# Fitting a nanobody to a VOC domain protein

How does a binder grip a surface that mixes charged side chains, polar amides and nonpolar patches? Any polar group it buries gives up water and needs a partner in return. That is the problem posed by this site on a VOC domain-containing protein from Chloroflexota.

Target: MEITHVAHIAKCVNNLEKSLEFYRDLLGFNVKMQQTQEMLNRPGSQSNHMYQSVHNHRTVANIYMSESDTIPFLVLTSHPDDKIDQNPIKLDQVGITHLSFKVKDLDATIKEFLSNGVKLAGNESDFRDTNGLIRTFFVYDPDGILVQFE

Starting nanobody: QVQLVETGGGLVQAGGSLRLSCVASGGTYTFAAMGWFRQAPGKERDFVAGINFEGDSPYYQDSVKGRFTISRDNAKNTVYLQMNSLKPEDTAVYYCKASIPDPDYKYSLYFVWGRGTLVTVSS

The two are predicted to dock like this:
């Protein structure tokens, strides 16, 4: 077995357009594919036993950090006809707890988030060292999932 | 639907001052933040200044810090940008932006943009 790359990271979201307002419009990701799929009456669908319940529709968006088709990319999925009630995972819970993105200017990035009213996962002072420098910070995406910047 | 209207743009000589106003209208709102962006010809829209309404904390791009002051009037849903010591490099269309919490999605924001007001700083 030889694993070469992470191809993508998939994330189920409560509302695809709300997530795109964050990832596409605020963070600047490029949407390469977006569609709504009719799920009901697809015998042999590999996804049926991977779900907690039956869904009529699934929305999908493939989003990229650049204009080229570089990997890894993100896959956002939602079930627009159904409410999926789940508390966001915290850092000490079992599961994939967060995504981390590199940025050119971390101090400028946190200022832009705060100026837009985006809530930090903590206080601004929690992310500054004794010299006032920021090494990382966390925000919440629309579903309350932690997103890290470094 | 909320609408943002900018006023106070115009032509001014270098070293001069202008005060921009942004008035929000079209209903009752609870804002998370309001601020200013600018777009010079051939460039992308850049952040200038903003106020986070939690704690009334102002934020500034480094190039305007000390020269520009953002403030608000809660009673009038109005945000102001006082621009002092203006430079030709400050020439741009200035846009107001507002962020409104989505009542149905705890962590979601709704963004609204104004039409912009032109500021020209001559040498």
């Amino acid at each position: 077995m030889e694993i070469t790359h992470v191809a993508h990271i998939a994330k189920c979201v409560n509302n695809l357009e709300k997530s795109l307002e964050f990832y596409r419009d605020l963070l600047g990701f490029n949407v390469k594919m977006q569609q709504t799929q009719e799920m009901l009456n697809r015998p042999g669908s590999q996804s049926n036993h991977m779900y907690q319940s039956v869904h009529n529709h699934r929305t999908v968006a493939n989003i990229y950090m650049s204009e080229s088709d570089t990997i890894p990319f993100l896959v956002l999925t939602s079930h627009p006809d159904d409410k999926i009630d789940q508390n966001p995972i915290k850092l000490d819970q079992v599961g994939i707890t967060h995504l981390s993105f590199k940025v050119k200017d971390l101090d400028a990035t946190i200022k832009e988030f705060l100026s837009n009213g985006v809530k930090l996962a903590g206080n601004e002072s929690d992310f500054r060292d004794t010299n006032g420098l920021i090494r990382t910070f966390f925000v919440y995406d629309p579903d309350g999932i932690l997103v890290q910047f470094e | 639907q909320v609408q943002l209207v900018e006023t106070g743009g115009g032509l001014v000589q270098a070293g001069g001052s202008l005060r921009l106003s942004c008035v929000a209208s079209g209903g009752t709102y609870t804002f998370a933040a309001m601020g200013w962006f600018r777009q010079a010809p051939g460039k992308e829209r850049d952040f200038v200044a903003g106020i986070n309404f939690e704690g009334d904390s102002p934020y500034y791009q480094d190039s305007v810090k000390g020269r520009f002051t953002i403030s608000r009037d809660n009673a009038k849903n109005t945000v102001y940008l006082q621009m002092n010591s203006l430079k030709p490099e400050d020439t741009a269309v200035y846009y107001c932006k507002a962020s409104i919490p989505d009542p149905d999605y705890k962590y979601s924001l709704y963004f609204v943009w104004g039409r912009g007001t032109l500021v020209t700083v001559s040498s």

All structures and binding effects here are computed, and would need experiments to confirm them. Residues are numbered sequentially along each chain, not by an antibody scheme. Each step mutates the incumbent, the best design so far, and is judged against it.

## The CDR3 loop

Is the binder with S99T predicted to be weaker or stronger?

Result: Weaker. The binder's Ser99 hydrogen-bonds to the backbone of target Asn116, whereas the threonine variant cannot be placed reliably on the target. Threonine keeps the hydroxyl, so its extra methyl may crowd this spot. Ser99 stays.

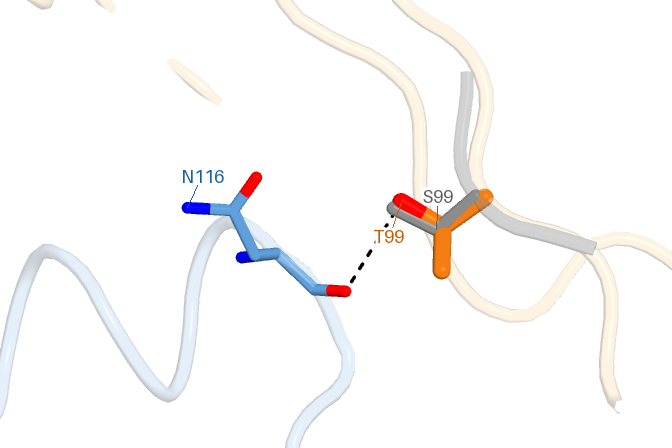
S99T beside target Asn116, with the old side chain gray, the new one orange and the target blue. Only one of the repeated predictions is pictured each time, with dashes for its possible hydrogen bonds; the discussion ignores those that don't recur across predictions.

Could you tell me whether Y107P improves predicted affinity?

Result: No, it drops sharply. The binder's Tyr107 rests against target Tyr140, Pro142 and Gly144, and with proline no convincing complex emerges. Proline both removes the aromatic ring and constrains the backbone, and either could be responsible. Tyr107 stays.

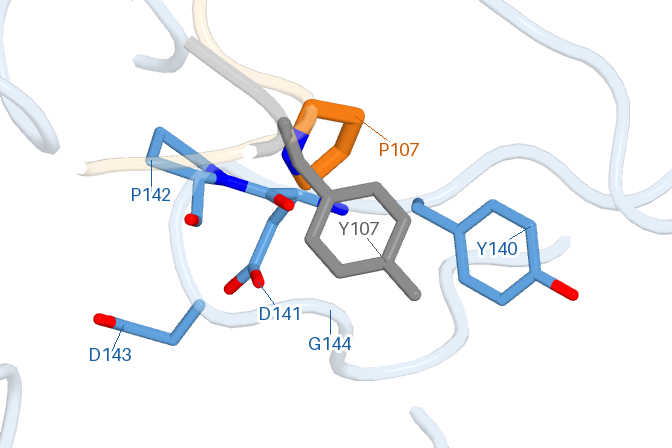
Y107P overlaid on the earlier pose, with target Tyr140 through Gly144.

Does S108G compromise predicted binding?

Result: It doesn't; it strengthens it. Serine and glycine alike only graze target Lys18 and Pro142. The gains lie elsewhere: binder Phe47 now meets target Glu112, and binder Tyr107 reaches target Lys119. Glycine's flexible backbone may let the loop settle more comfortably. S108G joins the incumbent.

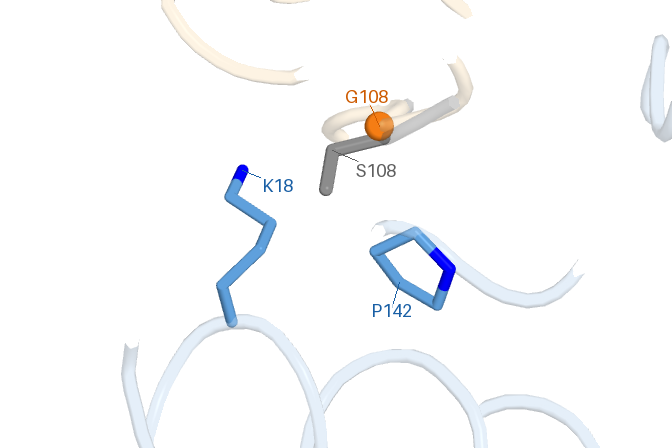
S108G with target Lys18 and Pro142.

Weaker or stronger: what is the prediction for K106V?

Result: Much weaker. The binder's Lys106 only brushes target Pro142, yet the valine variant has no dependable binding arrangement. So slight a contact does not explain the loss; perhaps a branched side chain distorts the loop. Lys106 stays.

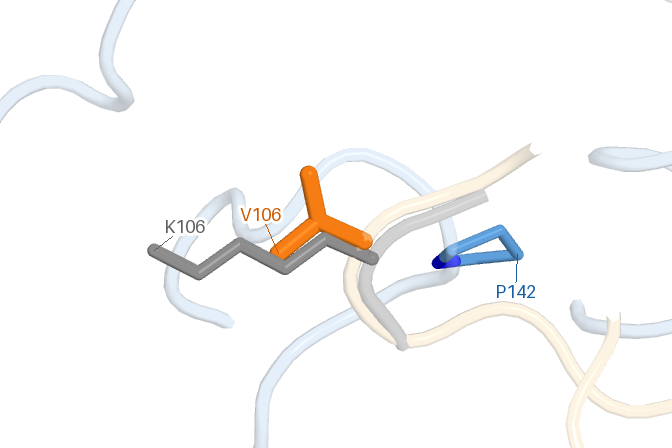
K106V with target Pro142.

## Around the end of a target helix

Would you expect N52F to improve affinity?

Result: No, predicted affinity falls steeply. The binder's Asn52, in CDR2, hydrogen-bonds to the backbone of target Leu114. Phenylalanine's side chain cannot make that bond and needs more room, which may be why the variant's placement becomes uncertain. Asn52 stays.

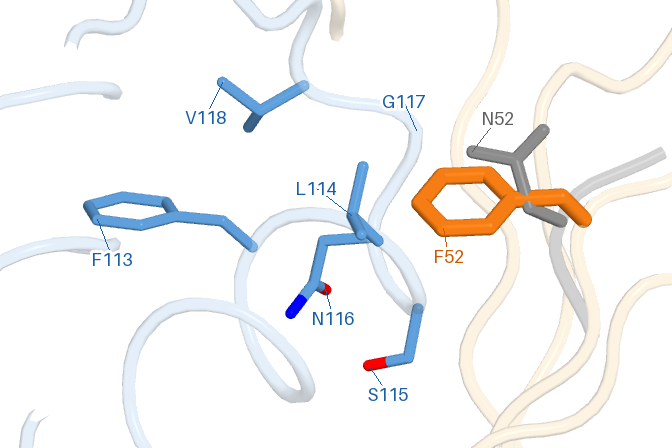
N52F overlaid on the earlier pose, with target Phe113 through Val118.

Does S99T compromise binding now that the binder carries Gly108?

Result: Yes, predicted binding is badly compromised. The incumbent's Ser99 still bonds to the backbone of target Asn116, and threonine again yields no trustworthy complex. A glycine farther along the loop apparently does not make room for the methyl. Ser99 stays.

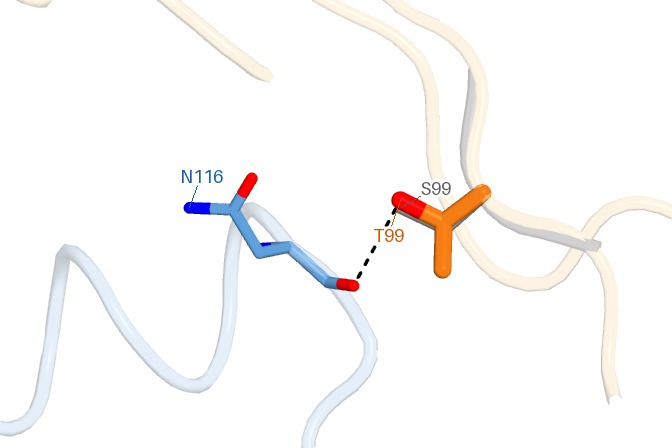
S99T in the Gly108 background, with target Asn116.

Does A33G make the modelled binding weaker or stronger?

Result: Much stronger. The binder's Ala33, in CDR1, presses against target Asn116, while glycine only skims Ser115 and Asn116. Elsewhere, binder Phe37, Phe47 and Asn52 gain packing against target Glu112, Lys111 and Ser115, respectively, although binder Lys97 loses its hydrogen bond to Asn116. The alanine methyl may have been a spacer, keeping the surrounding surface from seating on the helix. A33G joins S108G in the incumbent.

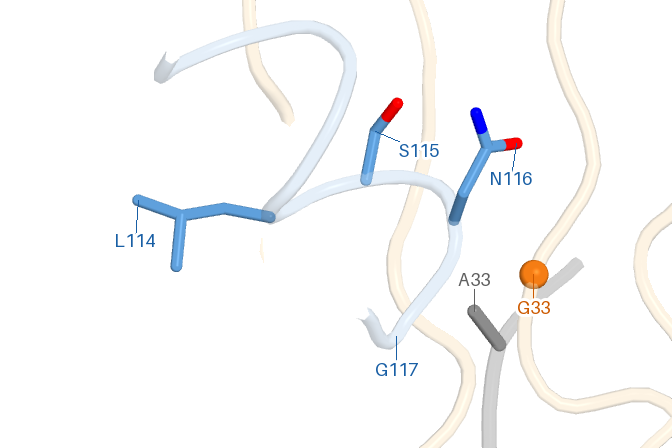
A33G with target Leu114 through Gly117.

## Where CDR3 meets the neighboring helix

Can you say whether Y110S improves predicted affinity?

Result: Yes, it improves. The binder's Tyr110 lies against target Glu21, which serine hardly reaches, and binder Leu109 also loses its packing with target Gly117. These losses do not explain the gain, though a smaller side chain might leave the glutamate better hydrated. Y110S is carried forward.

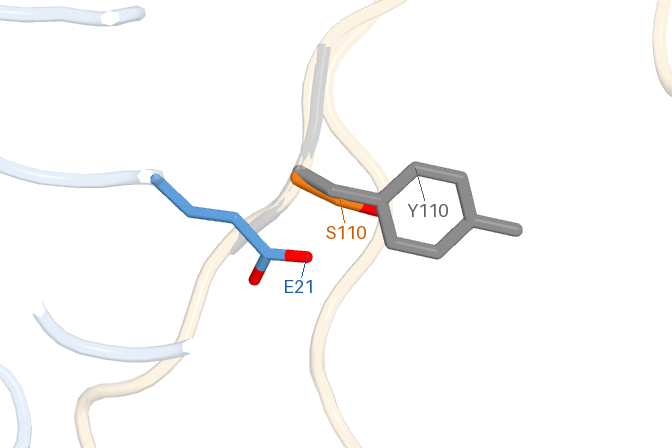
Y110S with target Glu21.

Is modelled binding compromised by Y105S?

Result: Yes, severely. The binder's Tyr105 spreads across target Asn15, Lys18 and Pro142, and the serine variant finds no well-defined fit. Serine is probably too small to cover that surface. The substitution is the same as in the previous step, so the difference presumably lies in the ring's surroundings. Tyr105 stays.

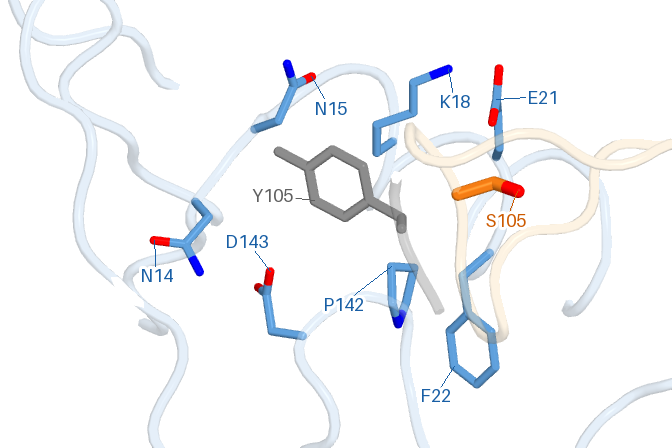
Y105S overlaid on the earlier pose, with target residues including Asn15, Lys18 and Pro142.

Weaker or stronger, by prediction: the binder with F111N?

Result: Far weaker. The binder's Phe111 nestles against target Asp25, Leu26 and Asn116, spanning both helices. With asparagine the complex is uncertain, plausibly because a small polar amide cannot replace a broad nonpolar ring. Phe111 stays.

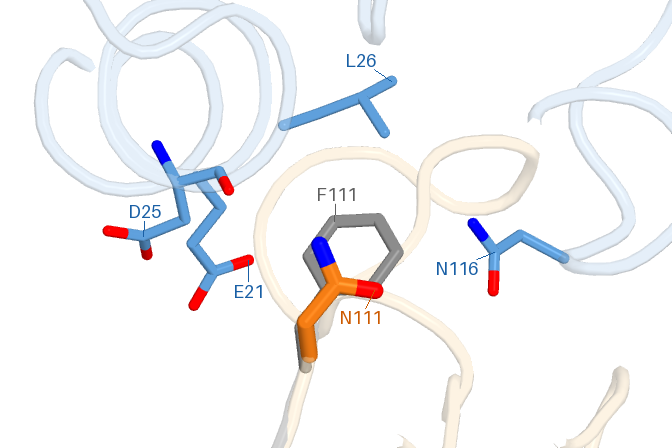
F111N overlaid on the earlier pose, with target Glu21, Asp25, Leu26 and Asn116.

## The approach to target Asn116

Would you tell me whether G33S raises computed affinity?

Result: No, it drops a long way. The binder's Gly33 makes only glancing contact with target Ser115 and Asn116, and the serine variant cannot be positioned with confidence. As with alanine, the side chain probably gets in the way. Gly33 stays.

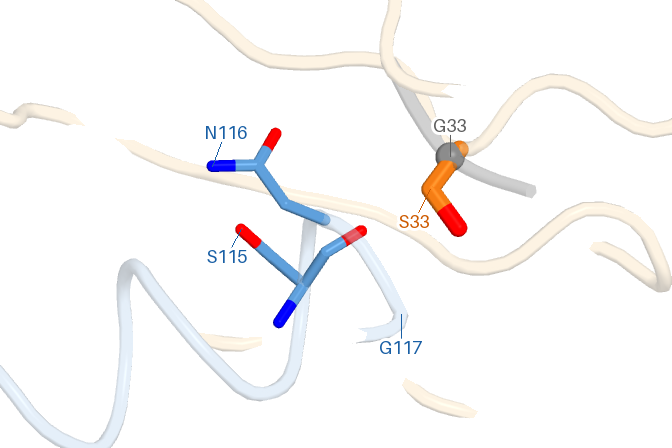
G33S overlaid on the earlier pose, with target Ser115, Asn116 and Gly117.

Does predicted binding suffer with S99L?

Result: Yes, greatly. The binder's Ser99 now both packs against target Asn116 and bonds to its backbone, while leucine gives no reliable bound arrangement. Leucine lacks the hydroxyl, but threonine kept it and also lost ground, so size probably matters as well. Ser99 stays.

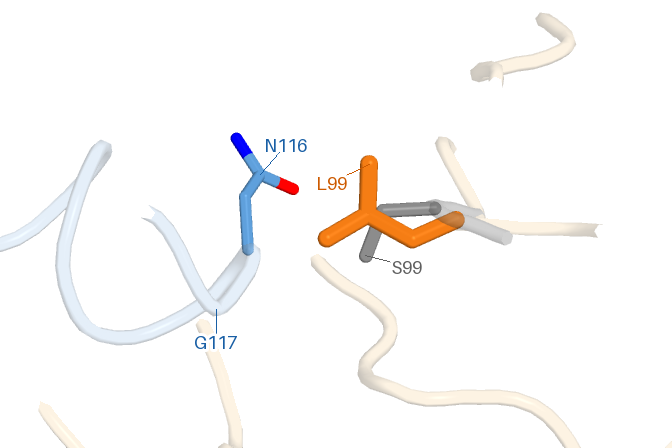
S99L overlaid on the earlier pose, with target Asn116 and Gly117.

## Across the CDR loops

Should we expect weaker or stronger binding with S57I?

Result: Neither; predicted binding is about the same. Position 57 in the binder's CDR2 makes no consistent target contact as serine or isoleucine, which probably explains the indifference. The incumbent keeps Ser57.

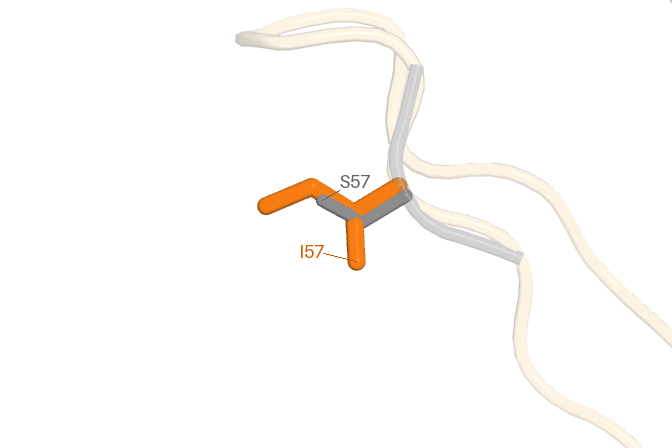
S57I, with no target residue near enough to draw.

Does G33V improve predicted affinity?

Result: No, it drops steeply. Where the binder's Gly33 only skims target Ser115 and Asn116, valine leaves no credible complex. Alanine, serine and valine all trail glycine, suggesting there is little room for a side chain. Gly33 stays.

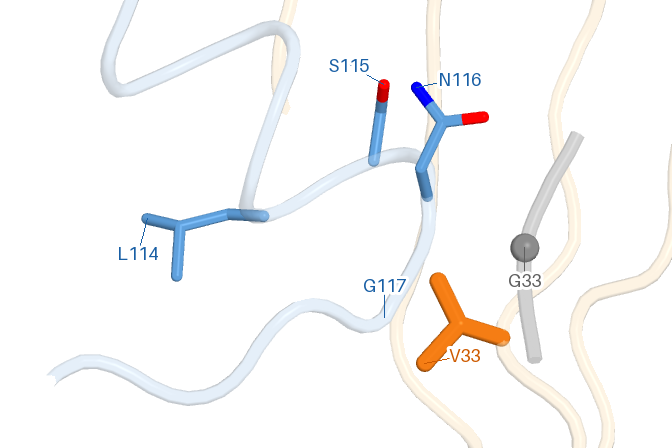
G33V with target Leu114 through Gly117.

Does G108Y compromise predicted binding?

Result: Yes, badly. The binder's Gly108 scarcely meets target Pro142, whereas tyrosine leans on target Lys18 and Glu21 and hydrogen-bonds to the latter. However, binder Asp102 loses its packing with target Lys18, and binder Tyr105 its packing with target Asn15. Asp102 also escapes the like charge of Glu21, apparently without making up the cost. Since glycine outperformed serine too, a side chain here may disturb the loop, even when it adds contacts of its own. Gly108 stays.

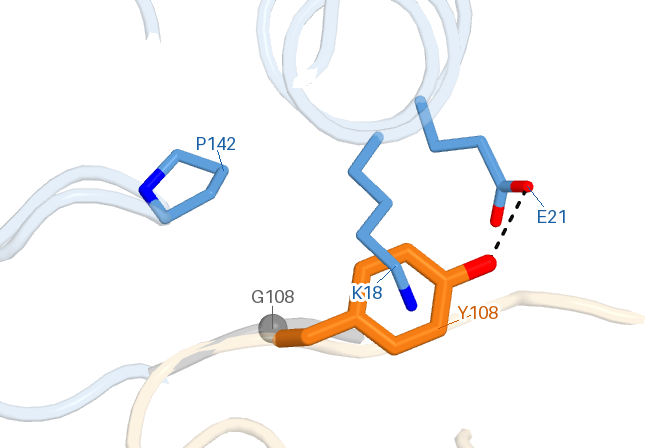
G108Y with target Lys18, Glu21 and Pro142.

## What this target wants

The best design by prediction carries A33G+S108G+Y110S and is expected to bind far better than the starting nanobody.

Final sequence: QVQLVETGGGLVQAGGSLRLSCVASGGTYTFAGMGWFRQAPGKERDFVAGINFEGDSPYYQDSVKGRFTISRDNAKNTVYLQMNSLKPEDTAVYYCKASIPDPDYKYGLSFVWGRGTLVTVSS

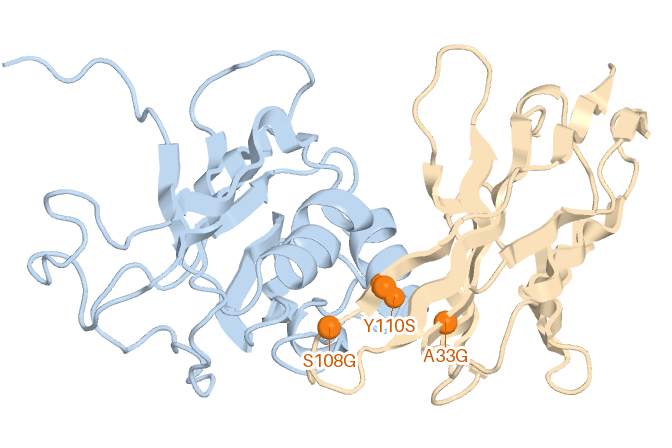
The final complex, with the target pale blue, the binder pale orange and the positions of A33G+S108G+Y110S as orange spheres.

The predictions favor aromatic rings at binder positions 105, 107 and 111, covering the target around Lys18, Pro142 and Leu26. Binder Phe37, Phe47 and Tyr59 line the target helix from Lys111 to Ser115. Salt bridges join binder Glu54, Asp62, Lys97 and Asp102 to target Lys119, Lys111, Glu112 and Lys18, respectively, though no step tests these or the helix-lining rings.

At the helix end, the predictions favor compact hydrogen-bonding side chains, binder Asn52 and Ser99, facing the target backbone. They also favor glycine at binder positions 33 and 108, serine over tyrosine at 110, and lysine over valine at 106. They argue against adding bulk near target Asn116, stripping the rings from 105, 107 or 111, and assuming that more contacts at one position mean a better interface.